Redesigning a nanobody against ribosomal protein uL22

The target is the large ribosomal subunit protein uL22 from a Verrucomicrobiota bacterium, and the binder is a nanobody of 118 residues. All structures and outcomes here come from computer prediction and may differ from what real proteins do.

Target sequence: MQVHAITKNVHMSAQKMREVVRQIQGLPALRAQAVLEVVPRKGARVVAKTLKSAIANAEDLKTHHKEYSDLDTDHLVIKEAVAQTASTQKRFTPKARGSAGPILKRSCHVKIVLSDNKNHEQELQ

Starting nanobody: EVQLVESGGGLVQAGGSLRLSCAASGSISTIYNSRWYRQAPGKQRELVASILSNGYTDYVDSVKGRFTISRDNAENTLYLQMNSLKPEDTAVYYCWDEFRNRNYDDYWGQGTQVTVSS

Here is the predicted structure of the unmutated complex.
């Protein structure tokens, strides 16, 4: 079974964010949280928050949805951790004695997909 | 105020054993989810082992089978038993806990030096 979370419109380029998410690919979710605690990059806090949300989503589904009652929330693995380019905003700053110039603000979306990597009867379909 | 205090570090020959302790002092708050980290000279701090409040443990591959993380909730103390020590295990070892109290995010200990000589 799979569960995900997304943090949209993070004010950081997707390239910089990918350096963070690569460090947690394929890790157990609990290990990934511990690793992100000591990653010395600004994006690690955003990724850690997104991961915490994905774990919370998994726990909520297990508790409130019969279909997910067999989900093993203690052994979740990061199946996918990606940063995707989002829209780029242009802003003009007024400049004294000159023309306004555009400023490009890059953003990205962070997506984390968790799986328990277990055979559930519903996965046989 | 809560403090995490490590002890049990020292100098040991390769193949030897040490047991690190981390006591939470200055509060009645119980340790919750706990971790050991280490930092070798010139390197970034890295995870060694984790233990959750429900007893589940996780170890990095380089210490599996040699290190054991454990806790004593009655003594409010986290442990790391380190067996079959190698020179590569030489580092300052830090404990970490987040405590269930949500007044702040987490606590770090001051660190204890482990030196493994060949």

Residues are numbered sequentially along each chain, not by an antibody scheme. The starting design lies against a helical stretch of the target, from L30 to V38. Its framework residues Y37, R45, L47 and W108, with R35 of CDR1, cover target A34, E37 and V38, while binder Q44 meets target P40. CDR2 reaches target L30, R31 and the loop residue D74, and CDR3 faces target E37. Each round alters the baseline, the best design so far, which is kept unless a variant improves on it.

Round 1. Consider W96K, in CDR3, where the tryptophan lies against target E37 and hydrogen-bonds to it. The replacement is predicted to hurt binding badly, and no reliable complex emerges. Lysine could in principle pair with the glutamate, but its thin, flexible chain probably cannot stand in for the broad indole ring.

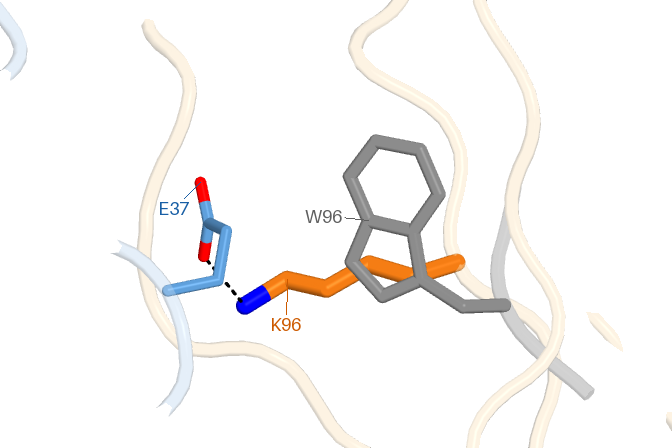
W96K beside target E37, with the old side chain gray, the new one orange and target residues blue, as in all the close-ups. Dashes in these pictures mark polar contacts in a single prediction; only those that persist from model to model count as bonds in the text.

Round 2. D58W replaces a CDR2 aspartate that rests on target R31 and forms a salt bridge with it. The computed verdict is a large loss. The variant has no dependable placement on the target, perhaps because tryptophan both removes the charge pair and adds considerable bulk.

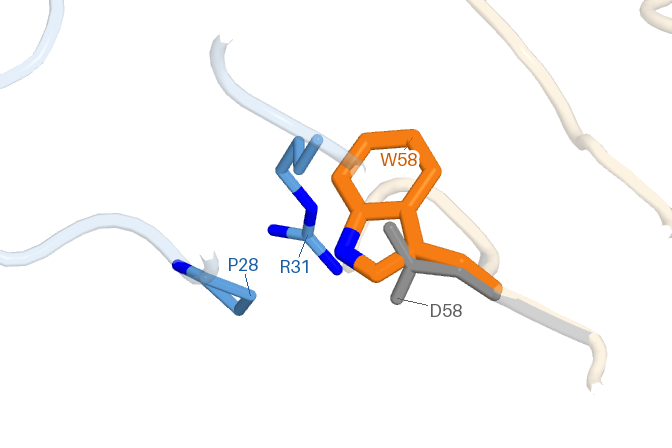
D58W laid onto the baseline's pose, near target P28 and R31.

Round 3. W96Y exchanges the indole that packs and hydrogen-bonds at target E37 for a phenol. Relative to the baseline, predicted binding deteriorates sharply, and the docking becomes uncertain. Tyrosine is also an aromatic hydrogen-bond donor, but its hydroxyl lies elsewhere than the indole NH and may fit this site poorly.

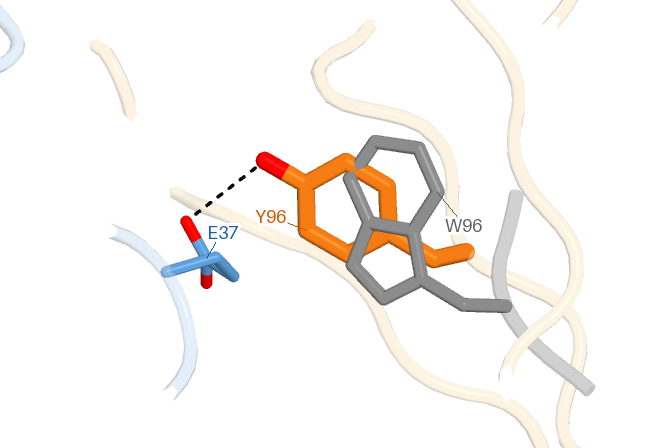
W96Y next to target E37.

Round 4. N54K changes a CDR2 asparagine that only grazes target D74. Set against the baseline, the variant is a stronger predicted binder. The lysine forms a salt bridge with D74, so added reach and positive charge appear to turn a marginal contact into a useful one. N54K enters the baseline.

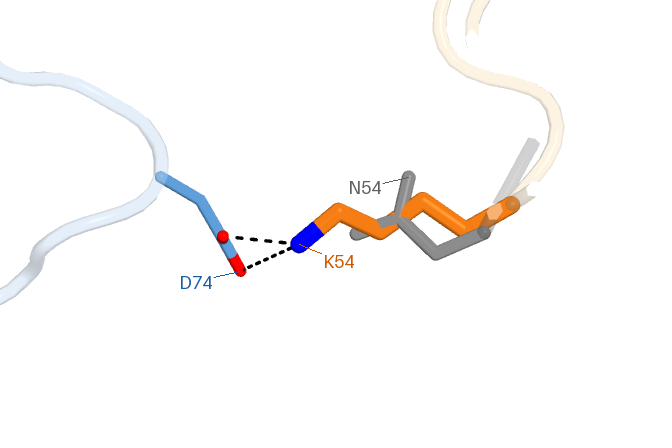
N54K and target D74.

Round 5. N33Q+E98L alters a residue in CDR1 and another in CDR3, neither in steady contact with the target. Computed affinity falls far below the baseline, and no trustworthy pose remains. Interface contacts do not explain this; either replacement might disturb the shape of its loop.

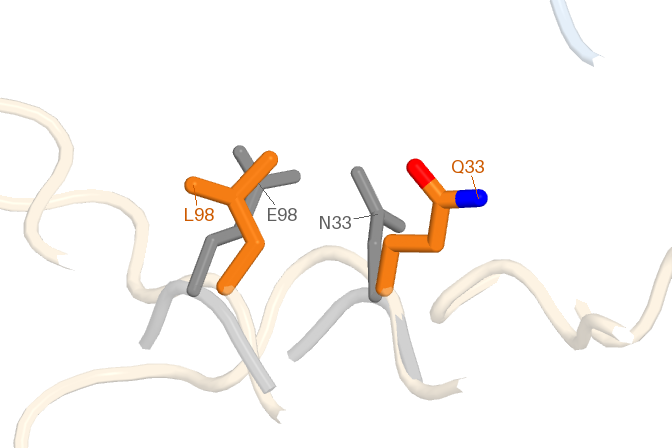
N33Q+E98L laid onto the baseline's pose, with no target residue near enough to draw.

Round 6. K54R+D58N changes the binder's salt-bridge partners for target D74 and R31, respectively. Put simply, the nanobody is expected to hold on far less tightly. Its position on the target is no longer well defined. Arginine keeps a positive charge whereas asparagine gives up a negative one, which makes D58N the likelier cause, though the pair does not separate them.

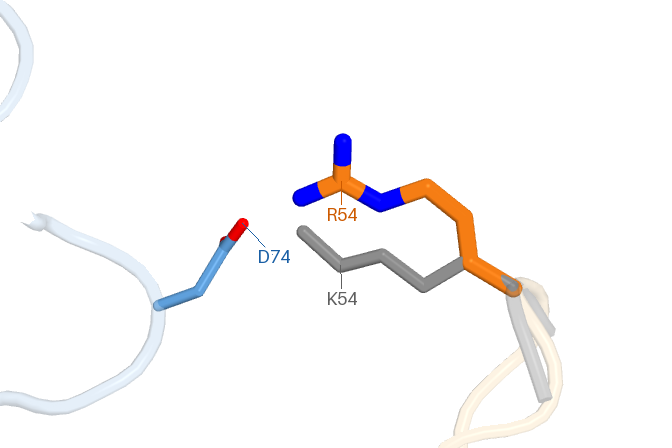
K54R laid onto the baseline's pose, beside target D74.

Round 7. Take S50G+Y56W, both in CDR2, where the serine brushes target A34 and the tyrosine leans on target D74. Together they greatly weaken predicted binding and leave no convincing complex. Glycine may loosen the backbone, or tryptophan may crowd the target's loop; neither is tested alone.

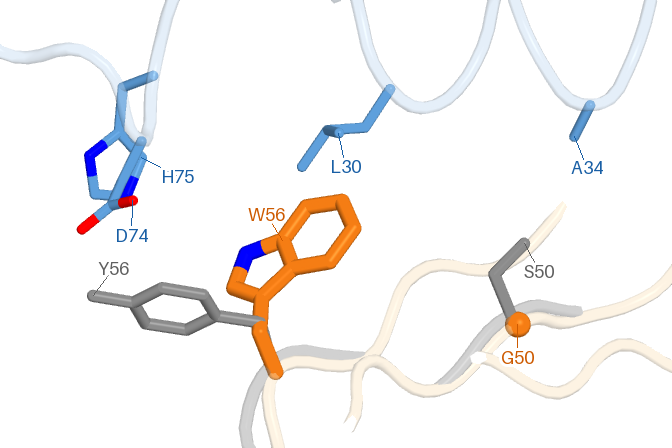
S50G+Y56W laid onto the baseline's pose, with target L30, A34, D74 and H75.

Round 8. L52T+Y104S replaces a CDR2 leucine lying against target L30 and a CDR3 tyrosine with no lasting target contact. The computed verdict is a gain. T52 still meets L30, and S104 still has no steady partner, so the contacts offer no clear reason, and neither replacement can take the credit alone. Both join the baseline.

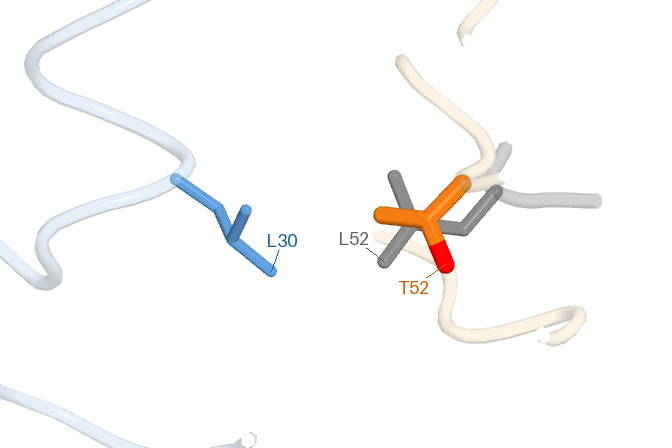
L52T against target L30.

Round 9. W96R puts arginine in place of the tryptophan that covers and hydrogen-bonds to target E37. Relative to the baseline, modelled binding declines. Yet the new contacts look attractive: R96 packs against E37 and forms a salt bridge with it, binder R35 and Y37 gain polar bonds to the same glutamate, and R35 reaches target Q33. Binder D106 also ceases to sit close to E37. These changes apparently fail to repay the loss of the large ring, a reminder that more contacts need not mean a better design.

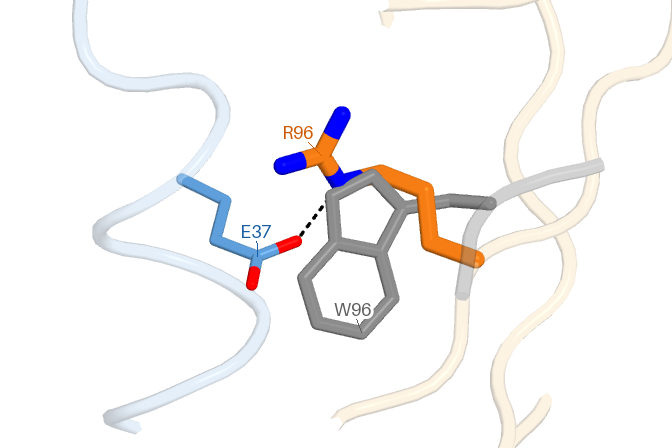
W96R facing target E37.

Round 10. D106L removes a CDR3 aspartate whose negative charge lies close to that of target E37. Set against the baseline, the variant is predicted to bind about equally well. The leucine makes only glancing contact with E37, which suggests that relieving the repulsion is worth little by itself. The baseline keeps D106.

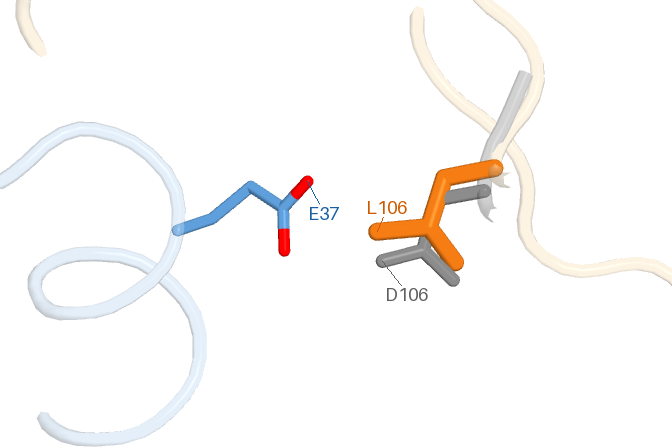
D106L near target E37.

Round 11. R35L replaces the CDR1 arginine that rests on target A34. Computed affinity drops steeply, and the nanobody finds no well-supported pose. Leucine might seem a natural partner for alanine, but target Q33 and E37 are also nearby, and arginine's length and charged tip may suit these mixed surroundings better.

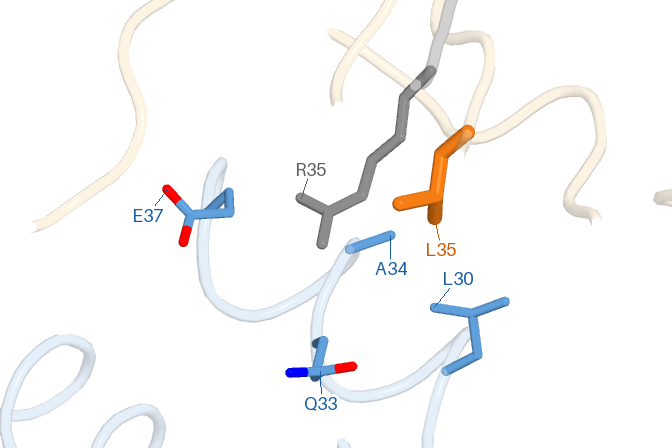
R35L among target L30, Q33, A34 and E37.

Round 12. R35I puts a β-branched side chain at the same contact with target A34. In short, the binder is expected to grip much more weakly. The complex is again uncertain. Similar results from two differently shaped hydrophobic residues suggest that the missing arginine matters more than the shape of its substitute.

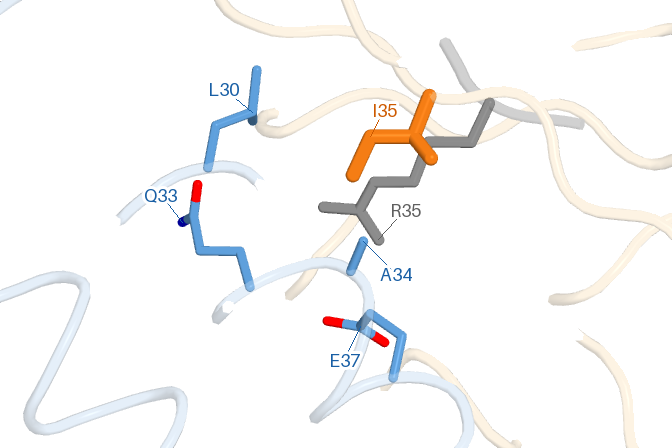
R35I with target L30, Q33, A34 and E37.

Round 13. Consider K54F, which replaces the lysine salt-bridged to target D74. It does great harm to predicted binding, and no reliable arrangement is found. Phenylalanine offers a carboxylate neither charge nor a conventional hydrogen bond. With round 4, this points to a preference for positive charge here.

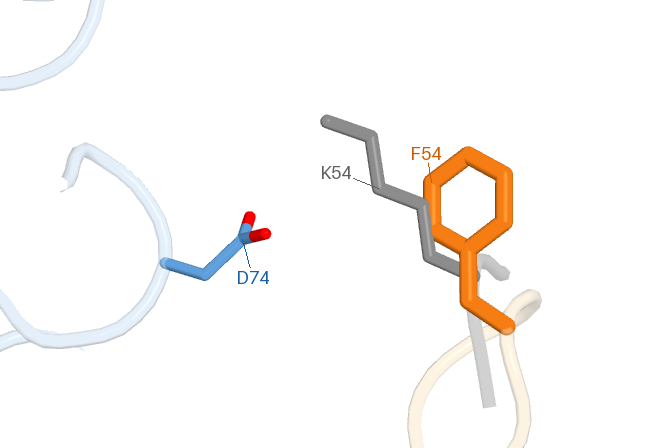
K54F beside target D74.

Round 14. Y56Q replaces a tyrosine that, in the present baseline, hydrogen-bonds to target D74 and lies against D74 and H75. The computed verdict is neutral. Glutamine loses H75 but still packs on D74 and hydrogen-bonds to its backbone, which seems to compensate. An aromatic ring thus appears optional, although the baseline retains Y56.

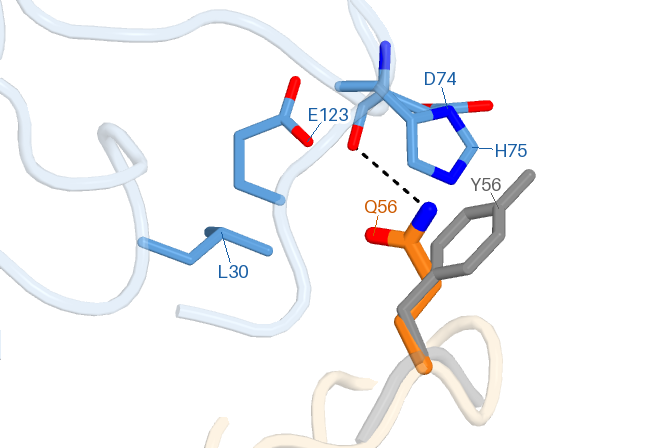
Y56Q with target L30, D74, H75 and E123.

Round 15. Y59L+W96F changes a CDR2 tyrosine whose backbone hydrogen-bonds to target R31, along with the tryptophan that packs and hydrogen-bonds at target E37. Relative to the baseline, predicted binding is essentially unchanged. L59 keeps the backbone bond, which needs no particular side chain, and F96 keeps the packing without the hydrogen bond. A nonpolar ring may therefore suffice at 96, although the tyrosine of round 3, tried on an earlier baseline, shows that not every aromatic serves. Neither replacement is adopted.

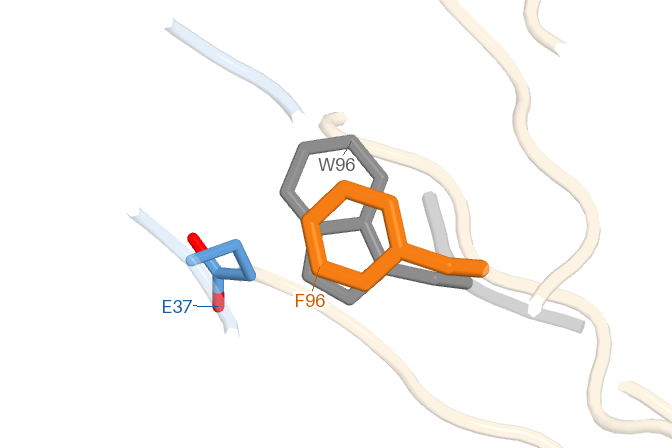
W96F against target E37.

Round 16. D58L substitutes a similarly sized, nonpolar residue for the aspartate paired with target R31. Set against the baseline, the variant is a far weaker predicted binder. Leucine still touches R31, but the salt bridge is gone, as is the backbone hydrogen bond from binder Y59. The aspartate probably holds the arginine in position for its neighbor.

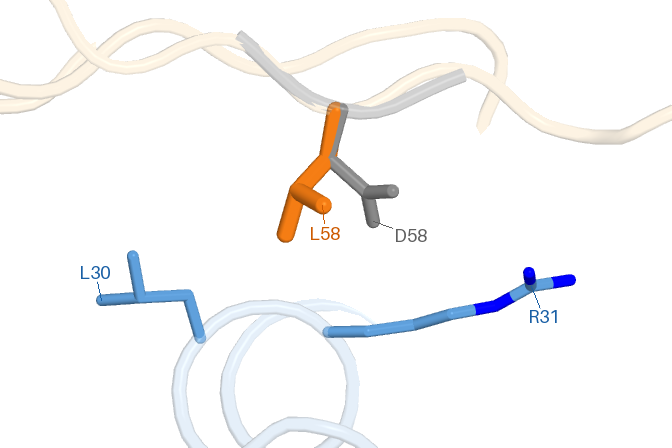
D58L near target L30 and R31.

Round 17. D106R reverses the charge of the aspartate lying near target E37. Computed affinity improves over the baseline. R106 packs against E37 and forms a salt bridge with it, while binder S104 gains a hydrogen bond to target K52. Since leucine was neutral here, these new attractions are the likely benefit, and they evidently outweigh the nearby positive charge of target R45. D106R is carried forward.

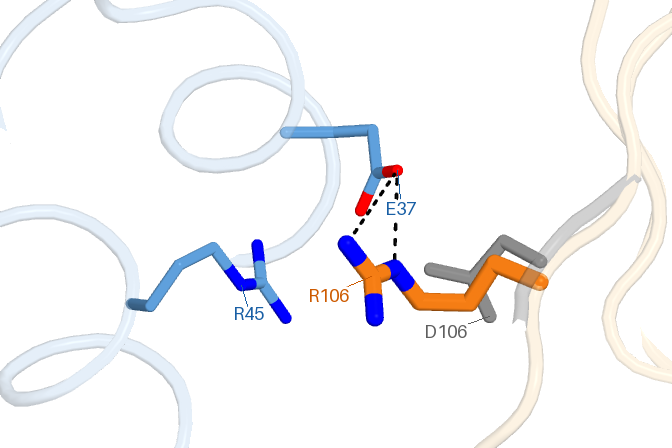
D106R with target E37 and R45.

Round 18. D58Q places an uncharged amide where the aspartate forms its salt bridge with target R31. Put simply, the nanobody is expected to bind less tightly. Glutamine touches target P28 as well as R31, but the salt bridge and binder Y59's backbone hydrogen bond both disappear. Polarity alone seems unable to replace the negative charge, and D58 stays.

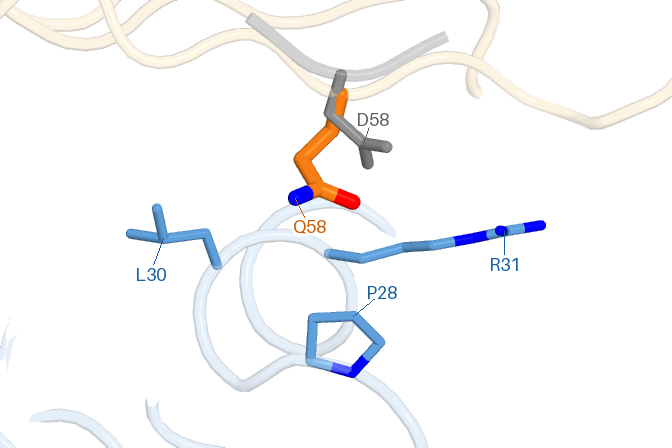
D58Q among target P28, L30 and R31.

The best design is the baseline from round 17, carrying L52T+N54K+Y104S+D106R. Its modelled interface is well defined, and it is predicted to bind far better than the starting nanobody.

Final sequence: EVQLVESGGGLVQAGGSLRLSCAASGSISTIYNSRWYRQAPGKQRELVASITSKGYTDYVDSVKGRFTISRDNAENTLYLQMNSLKPEDTAVYYCWDEFRNRNSDRYWGQGTQVTVSS

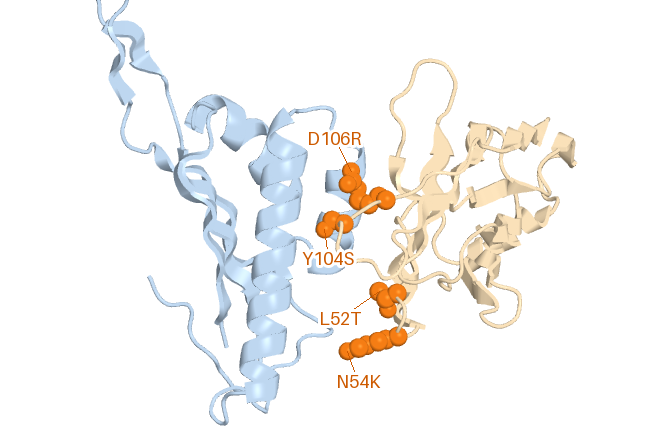
The whole final complex, with the target pale blue, the binder pale orange and side chains that differ from the start as orange spheres.

For this target, the predictions favor complementary charges around a closely packed helix. Target R31 calls for aspartate at binder position 58, target D74 for lysine at 54, and target E37 for arginine at 106. Position 96 does best with tryptophan against E37, with phenylalanine tolerated alongside Y59L, and position 35 with arginine over target A34. Binder Y37, Q44, R45, L47 and W108 supply the framework contacts along target A34 to P40, though their importance is untested. Position 56 accepts tyrosine or glutamine, and the smaller T52 and S104 are favored as a pair.

The predictions argue against removing the charge at 58, placing leucine or isoleucine at 35, phenylalanine at 54, or lysine, arginine or tyrosine at 96. They also disfavor the pairs N33Q+E98L and S50G+Y56W. A new salt bridge appears to help most where it replaces a marginal or repulsive contact and leaves the established packing intact.